Designing a nanobody against the chemotaxis protein CheC

Our target was the chemotaxis protein CheC from Simiduia, possibly a single domain of it.

Target sequence: MSYPLPFSETHRDCLQEVANVAMGAAAESLADYVGGFVELPIPVIRYLAPNQLYEGLIEQHGECQVSAGVQAFAGENGAAYAMVVVSDESLLALAKARQLTLDDLEVEQNLVRALTATITETCLTMMAELSGREFTFEPLFIAGMHEPLANLHLDDLVSLDFVTSVEICYTLENSPFACDLLLLFPETLNQPLLDLLDQILAQ

Starting nanobody, numbered sequentially along the chain: DVQLQASGGGSVQAGGSLRLSCVASQNIFSVSADGWYRQVPGSQRERVALIFRARTQYAGSVEGRFTISRDNAKNSIYLQMNNLKPEDSAVYYCRAVNRGSYWGQGTQVTVSS

In silico complex, binder last:
């Protein structure tokens, strides 16, 4: 269960439109990278308390071990995070699609970095273009490899604040591959996000 | 299932004008980010114009000369290209992005000196 968004219905709808476009563009980049057809889900927007960050991912991944890459991006008023989460089964499926053998941890880490970069670069570039903003990007980092979800320490990313999350699960037709993209906007970014949405709506 | 059909290319002399059209098989442009891209052989596609809701953006090389517009009643977007230069010669593609990405087949624009 999520909390009511701190946004008007009009702002929520605008954010949904931006997410649809940005995450749809990222789906195309993912499809090109894996050489398959990515199904076109609808992104989900939620307002989550700190203790709820894992609940959605647990519902999707159960108790499976996951690997995660993180791209921090910043505007004028602080950082938000784009996180890509992939199960061990999906990482293996991706390796097969890329004709790679997962024979050491460095190969696996590089695959997770490449997957994360492929998705986040397109998604965040499109968001910047739609909003007329520029983002700065921190170096991409691995939040965890082959770990239970709780070991990703997501609460460290958002400083125990409420979070606006924008989430999508990409799946491939005829493949066990799936991965999640989460955009996490800490509560300190609520007003900057509203200002961005107001700028889009003023047109 | 959405198909985009680009048209309106051709040959013109430098300083001339062309208007490109892109027609969608379904009403998609009202909810998408739409654009025009161009490509010369051996290069990557370059976005020249984008429209999202009422916002427009242009590449610096075409700003002031090109105008993107949308007519939802006709399921169409357009690119008005004025004061054309030889470096504008390329294949022009339209694109619509919503929950996926759709591309037109392209239309050739050739600008001679």
């Amino acid at each position: 269960m999520s909390y009511p968004l701190p946004f008007s219905e009009t702002h929520r709808d605008c954010l949904q439109e931006v997410a649809n476009v940005a995450m749809g563009a990222a789906a195309e980049s993912l499809a090109d990278y894996v050489g398959g057809f990515v199904e076109l889900p609808i992104p989900v927007i939620r307002y989550l308390a700190p203790n709820q960050l894992y609940e959605g991912l647990i519902e999707q991944h159960g108790e499976c071990q996951v690997s995660a890459g993180v791209q921090a991006f910043a505007g004028e008023n602080g950082a938000a995070y784009a996180m890509v989460v992939v199960s061990d089964e999906s990482l293996l499926a991706l390796a097969k699609a890329r004709q790679l053998t997962l024979d050491d941890l460095e190969v696996e880490q590089n695959l997770v970095r490449a997957l994360t970069a492929t998705i986040t670069e397109t998604c965040l570039t499109m968001m910047a273009e739609l909003s007329g903003r520029e983002f700065t990007f921190e170096p991409l980092f691995i939040a965890g490899m082959h770990e239970p979800l709780a070991n990703l320490h997501l609460d460290d990313l958002v400083s125990l604040d409420f979070v606006t999350s924008v989430e999508i699960c990409y799946t491939l037709e005829n493949s066990p591959f799936a991965c999640d993209l989460l955009l996490l906007f800490p509560e300190t970014l609520n007003q900057p996000l509203l200002d961005l949405l107001d700028q889009i709506l003023a047109q | 299932d959405v198909q985009l059909q680009a048209s309106g290319g051709g040959s013109v002399q430098a300083g001339g004008s062309l208007r490109l059209s892109c027609v969608a098989s379904q009403n998609i442009f009202s909810v998408s980010a739409d654009g025009w891209y161009r490509q010369v052989p051996g290069s990557q596609r370059e976005r020249v114009a984008l429209i999202f809701r009422a916002r427009t953006q242009y590449a610096g090389s075409v700003e002031g000369r090109f105008t993107i517009s949308r007519d939802n009643a006709k399921n169409s977007i357009y690119l008005q290209m004025n004061n054309l230069k030889p470096e504008d010669s390329a294949v022009y593609y339209c694109r619509a992005v919503n929950r996926g990405s759709y591309w037109g087949q392209g239309t050739q624009v050739t600008v001679s000196s």

Every structure and binding outcome here was predicted by computation, and none was measured.

We began in the nanobody's CDR2 with R53V, which was predicted to destabilize the complex severely. R53 had formed a salt bridge with E17, on a target helix. With valine there, no reliable binding pose emerged. A short, uncharged side chain cannot pair with a glutamate, so the lost bridge was the likely cause. The starting sequence remained our working design.

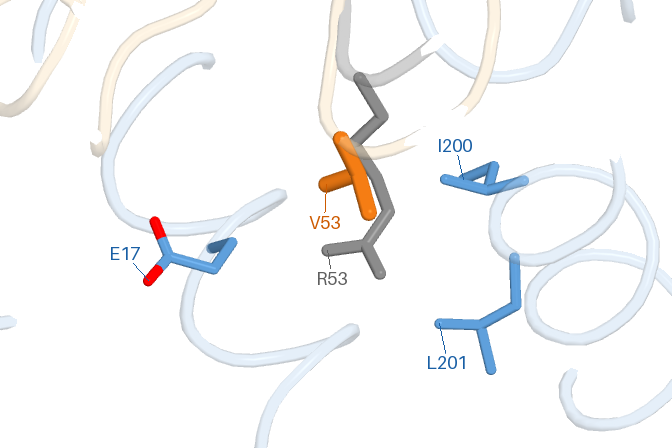
R53V near target E17, I200 and L201, with the old side chain in gray, the new one in orange and target residues in blue. In every panel, a dashed line is a polar contact in that particular model; the discussion ignores those that don't recur across predictions.

Two residues along, R55L left the predicted stability essentially unchanged. The arginine had rested against target Q203, and leucine kept that contact while also reaching target L130. This suggested that the position could do without a charge, but the substitution was not carried forward.

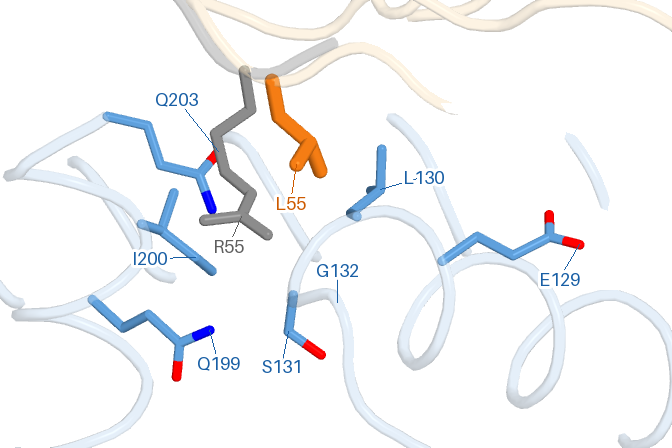
R55L with target L130, Q203 and their neighbours.

Back at position 53, R53K was predicted to stabilize the complex. Lysine preserved the salt bridge with target E17 and added packing against target I200. Perhaps its slimmer chain fitted better beside the isoleucine while still delivering a positive charge to the glutamate. This variant became the working design.

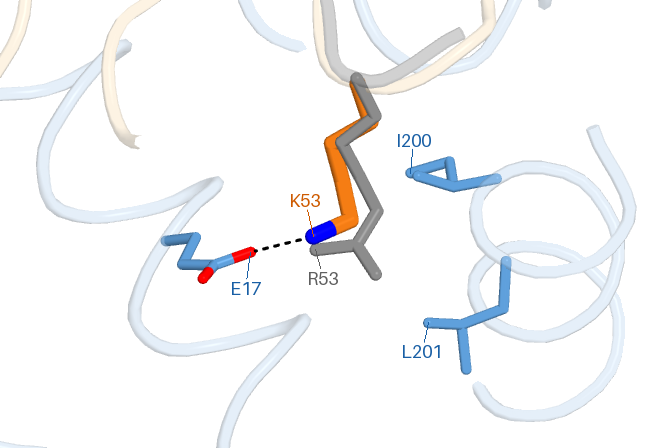
R53K beside target E17, I200 and L201.

The next variant combined K53S with R55L, and the prediction was a sharply destabilized complex. In the working design, K53 contacted target E17 and I200, while R55 touched I200 and hydrogen-bonded to the backbone of target L130. The variant could not be placed on the target with confidence. Since R55L alone had been tolerated earlier, suspicion fell on the serine, which cannot form a salt bridge. We kept neither substitution.

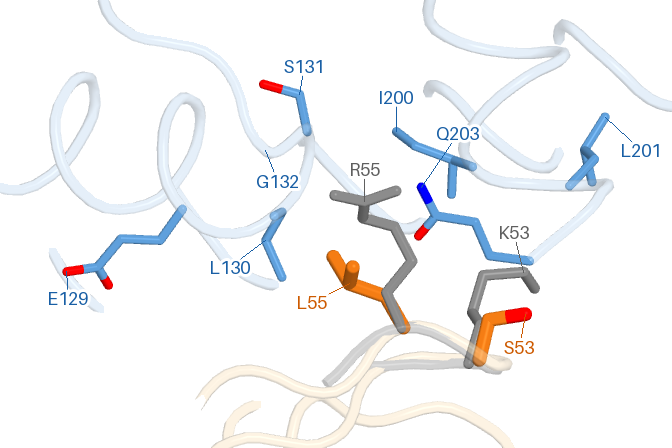
K53S and R55L, with target residues including L130, I200 and Q203.

F52T together with K53D was predicted to destabilize the complex greatly. The ring of nanobody F52 had lain against target E17, V18, V21, L130 and I200, a mostly hydrophobic patch that threonine is too small to cover. Aspartate, meanwhile, would bring a negative charge to where lysine had paired with E17. Either could explain why no dependable pose was found, and the working design stood.

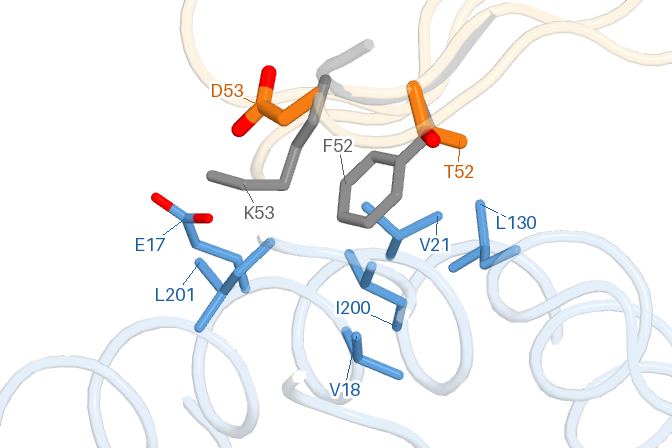
F52T and K53D laid onto the earlier design's pose, near target E17, V18, V21, L130 and I200.

In CDR3, the pair R95K and S101P brought a large predicted destabilization. Both original residues had held target E28, the arginine through a salt bridge and the serine through a hydrogen bond and packing. Lysine keeps the charge but has less reach, while proline lacks a hydroxyl and constrains the backbone. With no credible pose and two substitutions at once, we could not assign the blame, and both were dropped.

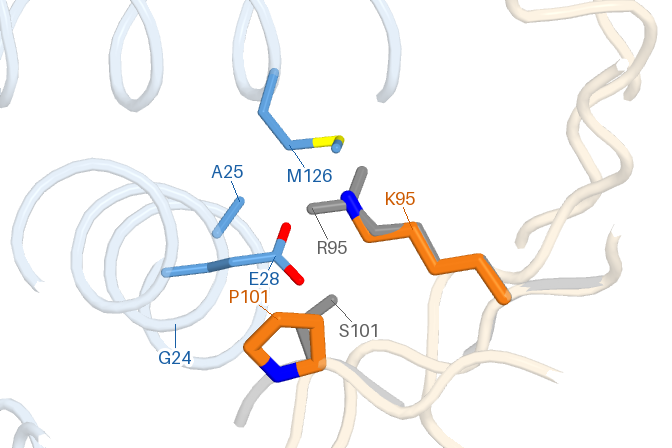
R95K and S101P laid onto the earlier design's pose, near target G24, A25, E28 and M126.

V97F, also in CDR3, was predicted to destabilize the complex heavily. The valine had sat against V21 and A25, about one turn apart on a target helix. Phenylalanine is hydrophobic too, but much larger, and the variant had no trustworthy pose. The ring probably did not fit so close to the helix, and valine stayed.

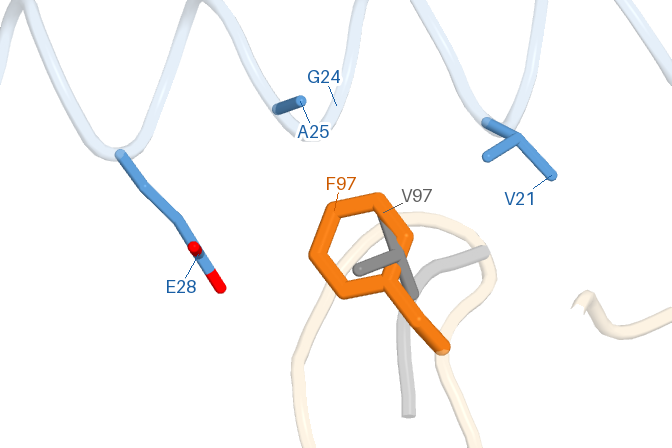
V97F facing target V21, G24, A25 and E28.

For R99H, the models predicted a major loss of stability. Nanobody R99 had packed against target N20 and the loop residue I42 without forming a salt bridge. Histidine gave no convincing pose, possibly because a short, rigid ring cannot lie along that surface as a long, flexible chain can. We retained the arginine.

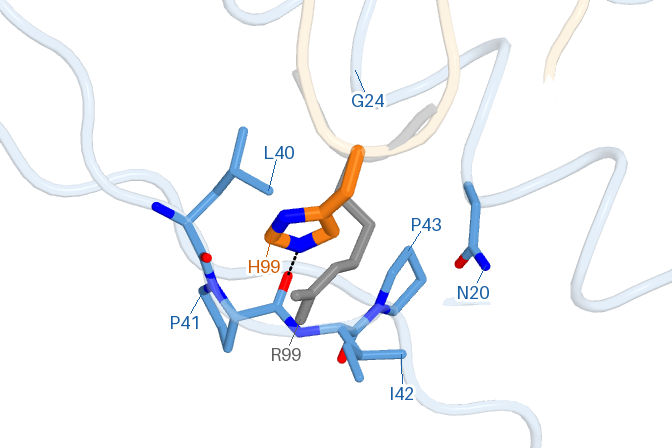
R99H near target N20, L40, P41 and I42.

Pairing R55N with R99G was predicted to destabilize the complex markedly. R55 had contacted target I200 and the L130 backbone, and R99 had contacted target N20 and I42, but the variant's position was too uncertain to show what replaced them. Glycine removes the side chain at 99 altogether, so the result was consistent with a need for length there. The asparagine's share remained unknown, and neither was kept.

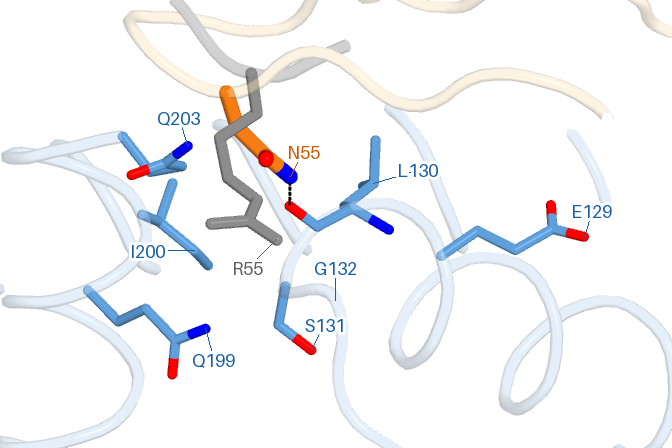
R55N with target L130, I200, Q203 and nearby residues.

Then came Y102A, with a strong predicted destabilization of the complex. This CDR3 tyrosine had only grazed target L40, yet the alanine variant had no well-defined pose. So light a contact hardly explained the result. The ring may have supported the shape of the nanobody's own loop, and we left it in place.

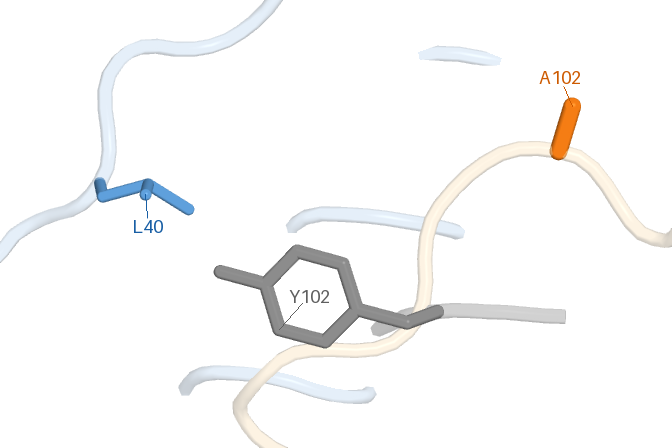
Y102A laid onto the earlier design's pose, beside target L40.

With K53L and Y102M together, the complex was predicted to be far less stable. Leucine might preserve the lysine's packing on target I200, but not its salt bridge with target E17. Methionine replaced the ring that had brushed target L40. No reliable pose remained, and because both positions had already proved sensitive alone, either could have been responsible. The working design was unchanged.

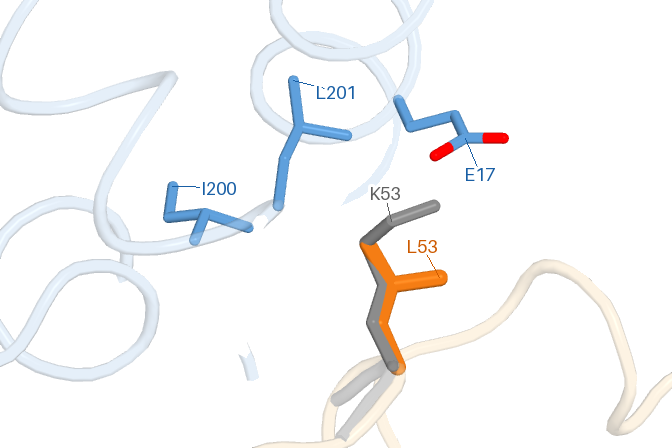
K53L laid onto the earlier design's pose, near target E17, I200 and L201.

N98R in CDR3 was predicted to destabilize the complex drastically. The asparagine had made only glancing contact with target N20 and V21, and the arginine variant could not be positioned with any certainty. Those contacts offered little explanation, although a bulky, charged side chain might have crowded the interface or disturbed the loop. We kept asparagine.

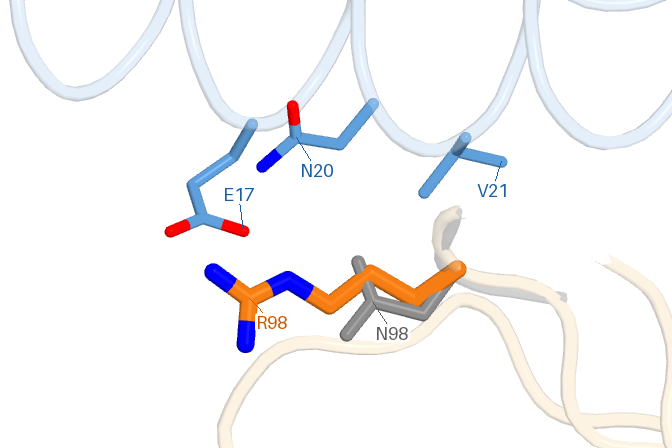
N98R near target E17, N20 and V21.

The combination of Q57R in CDR2 and G100R in CDR3 was predicted to stabilize the complex. Q57 had packed against target E129 and hydrogen-bonded to its backbone, whereas R57 only skimmed target A128, E129, G132 and R133. G100 had scarcely met target G24 and L40, but R100 lay against F37 and L40 in a target loop. Arginine's long chain can cover hydrophobic surface while its tip stays in water, so that packing was a plausible source of the gain, though neither substitution was tested alone. Both joined K53 in the working design.

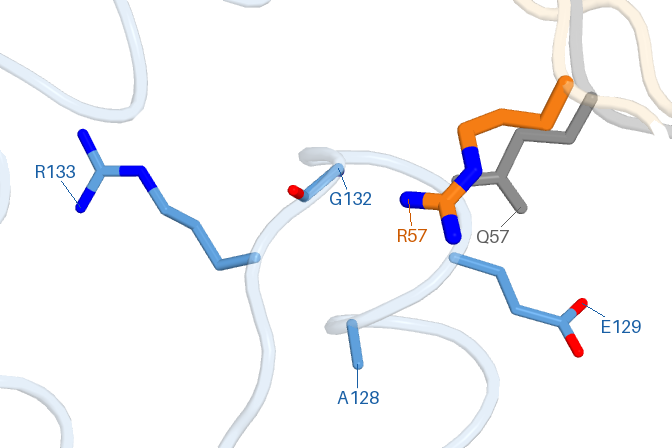
Q57R beside target A128, E129, G132 and R133.

R55I was predicted to make the complex more stable. In this working design, R55 had touched target Q203 and hydrogen-bonded to the backbone of target S131. Isoleucine packed against target I200 instead. Nearby, nanobody K53 gained packing on target C14 and I200, and nanobody A54 formed a backbone-to-backbone hydrogen bond with I200, while R99 lost its contact with target I42. CDR2 seemed to have settled more snugly around I200. Leucine had brought no gain here, so either isoleucine's branching or the intervening substitutions may have mattered. We carried I55 forward.

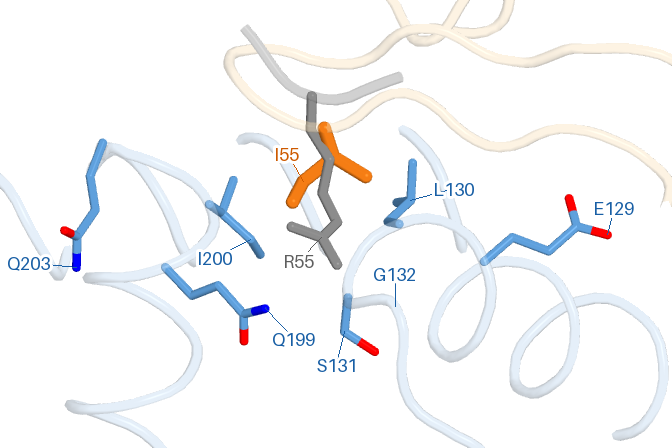
R55I with target S131, I200, Q203 and surrounding residues.

F29L in CDR1, combined with T56I in CDR2, was predicted to stabilize the complex. Neither position made steady contact with the target before or after, and elsewhere the nanobody's framework residue R47 lost some packing on target E129. The contacts therefore did not explain the gain, which may have come from within the nanobody. Both substitutions entered the working design.

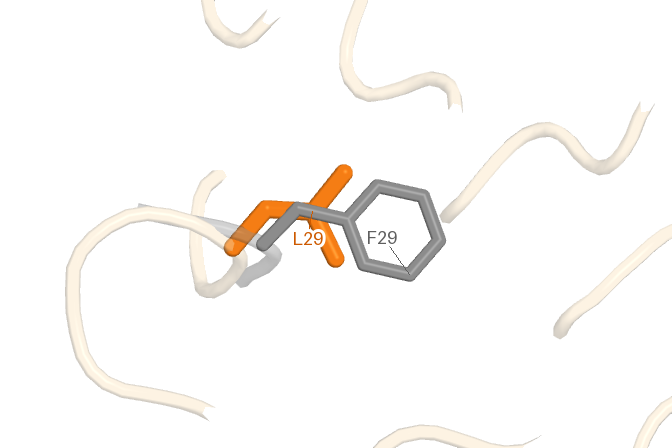
F29L, with no target residue close enough to be drawn.

That variant was the best overall, carrying F29L, R53K, R55I, T56I, Q57R and G100R. Its modelled interface was confident, and the complex was predicted to be far more stable than the one we started with. In this final model, R99 touched target I42 again, R57 hydrogen-bonded to the backbone of target A128 and E129, and R100 to that of target V38.

Final nanobody sequence: DVQLQASGGGSVQAGGSLRLSCVASQNILSVSADGWYRQVPGSQRERVALIFKAIIRYAGSVEGRFTISRDNAKNSIYLQMNNLKPEDSAVYYCRAVNRRSYWGQGTQVTVSS

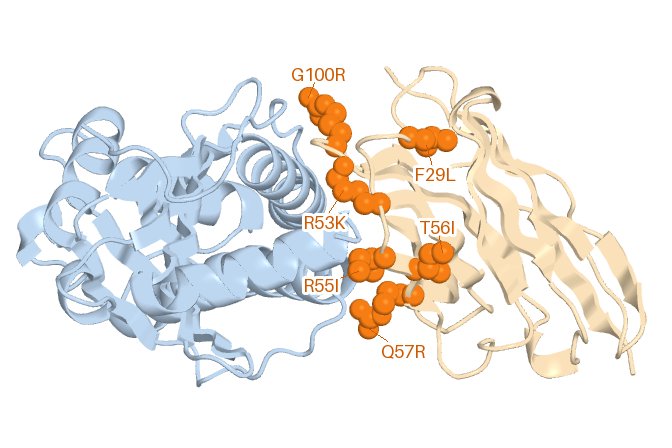
The whole final complex, with the target in pale blue, the nanobody in pale orange and side chains that differ from the start as orange spheres.

So what did CheC want from a binder? The predictions favored a hydrophobic centre flanked by partners for three target glutamates. Target E17 called for a positive charge at nanobody position 53, preferably lysine. Target E28 was held by nanobody R95, S101 and W103, and target E129 by R47, although W103 and R47 were never varied. Between them, nanobody F52 and I55 covered the patch around target L130 and I200, while the small A33 and V97 met target V21. Long side chains at nanobody positions 99 and 100 suited the target loop from F37 to I42.

The predictions argued against losing the positive charge at 53, enlarging V97 or N98, and shortening R99 or Y102. They also advised caution with F52, R95 and S101, which were changed only in pairs. Even residues that hardly touched the target, such as N98 and Y102, mattered greatly to predicted stability, so a light contact was no guarantee that a position was free to change.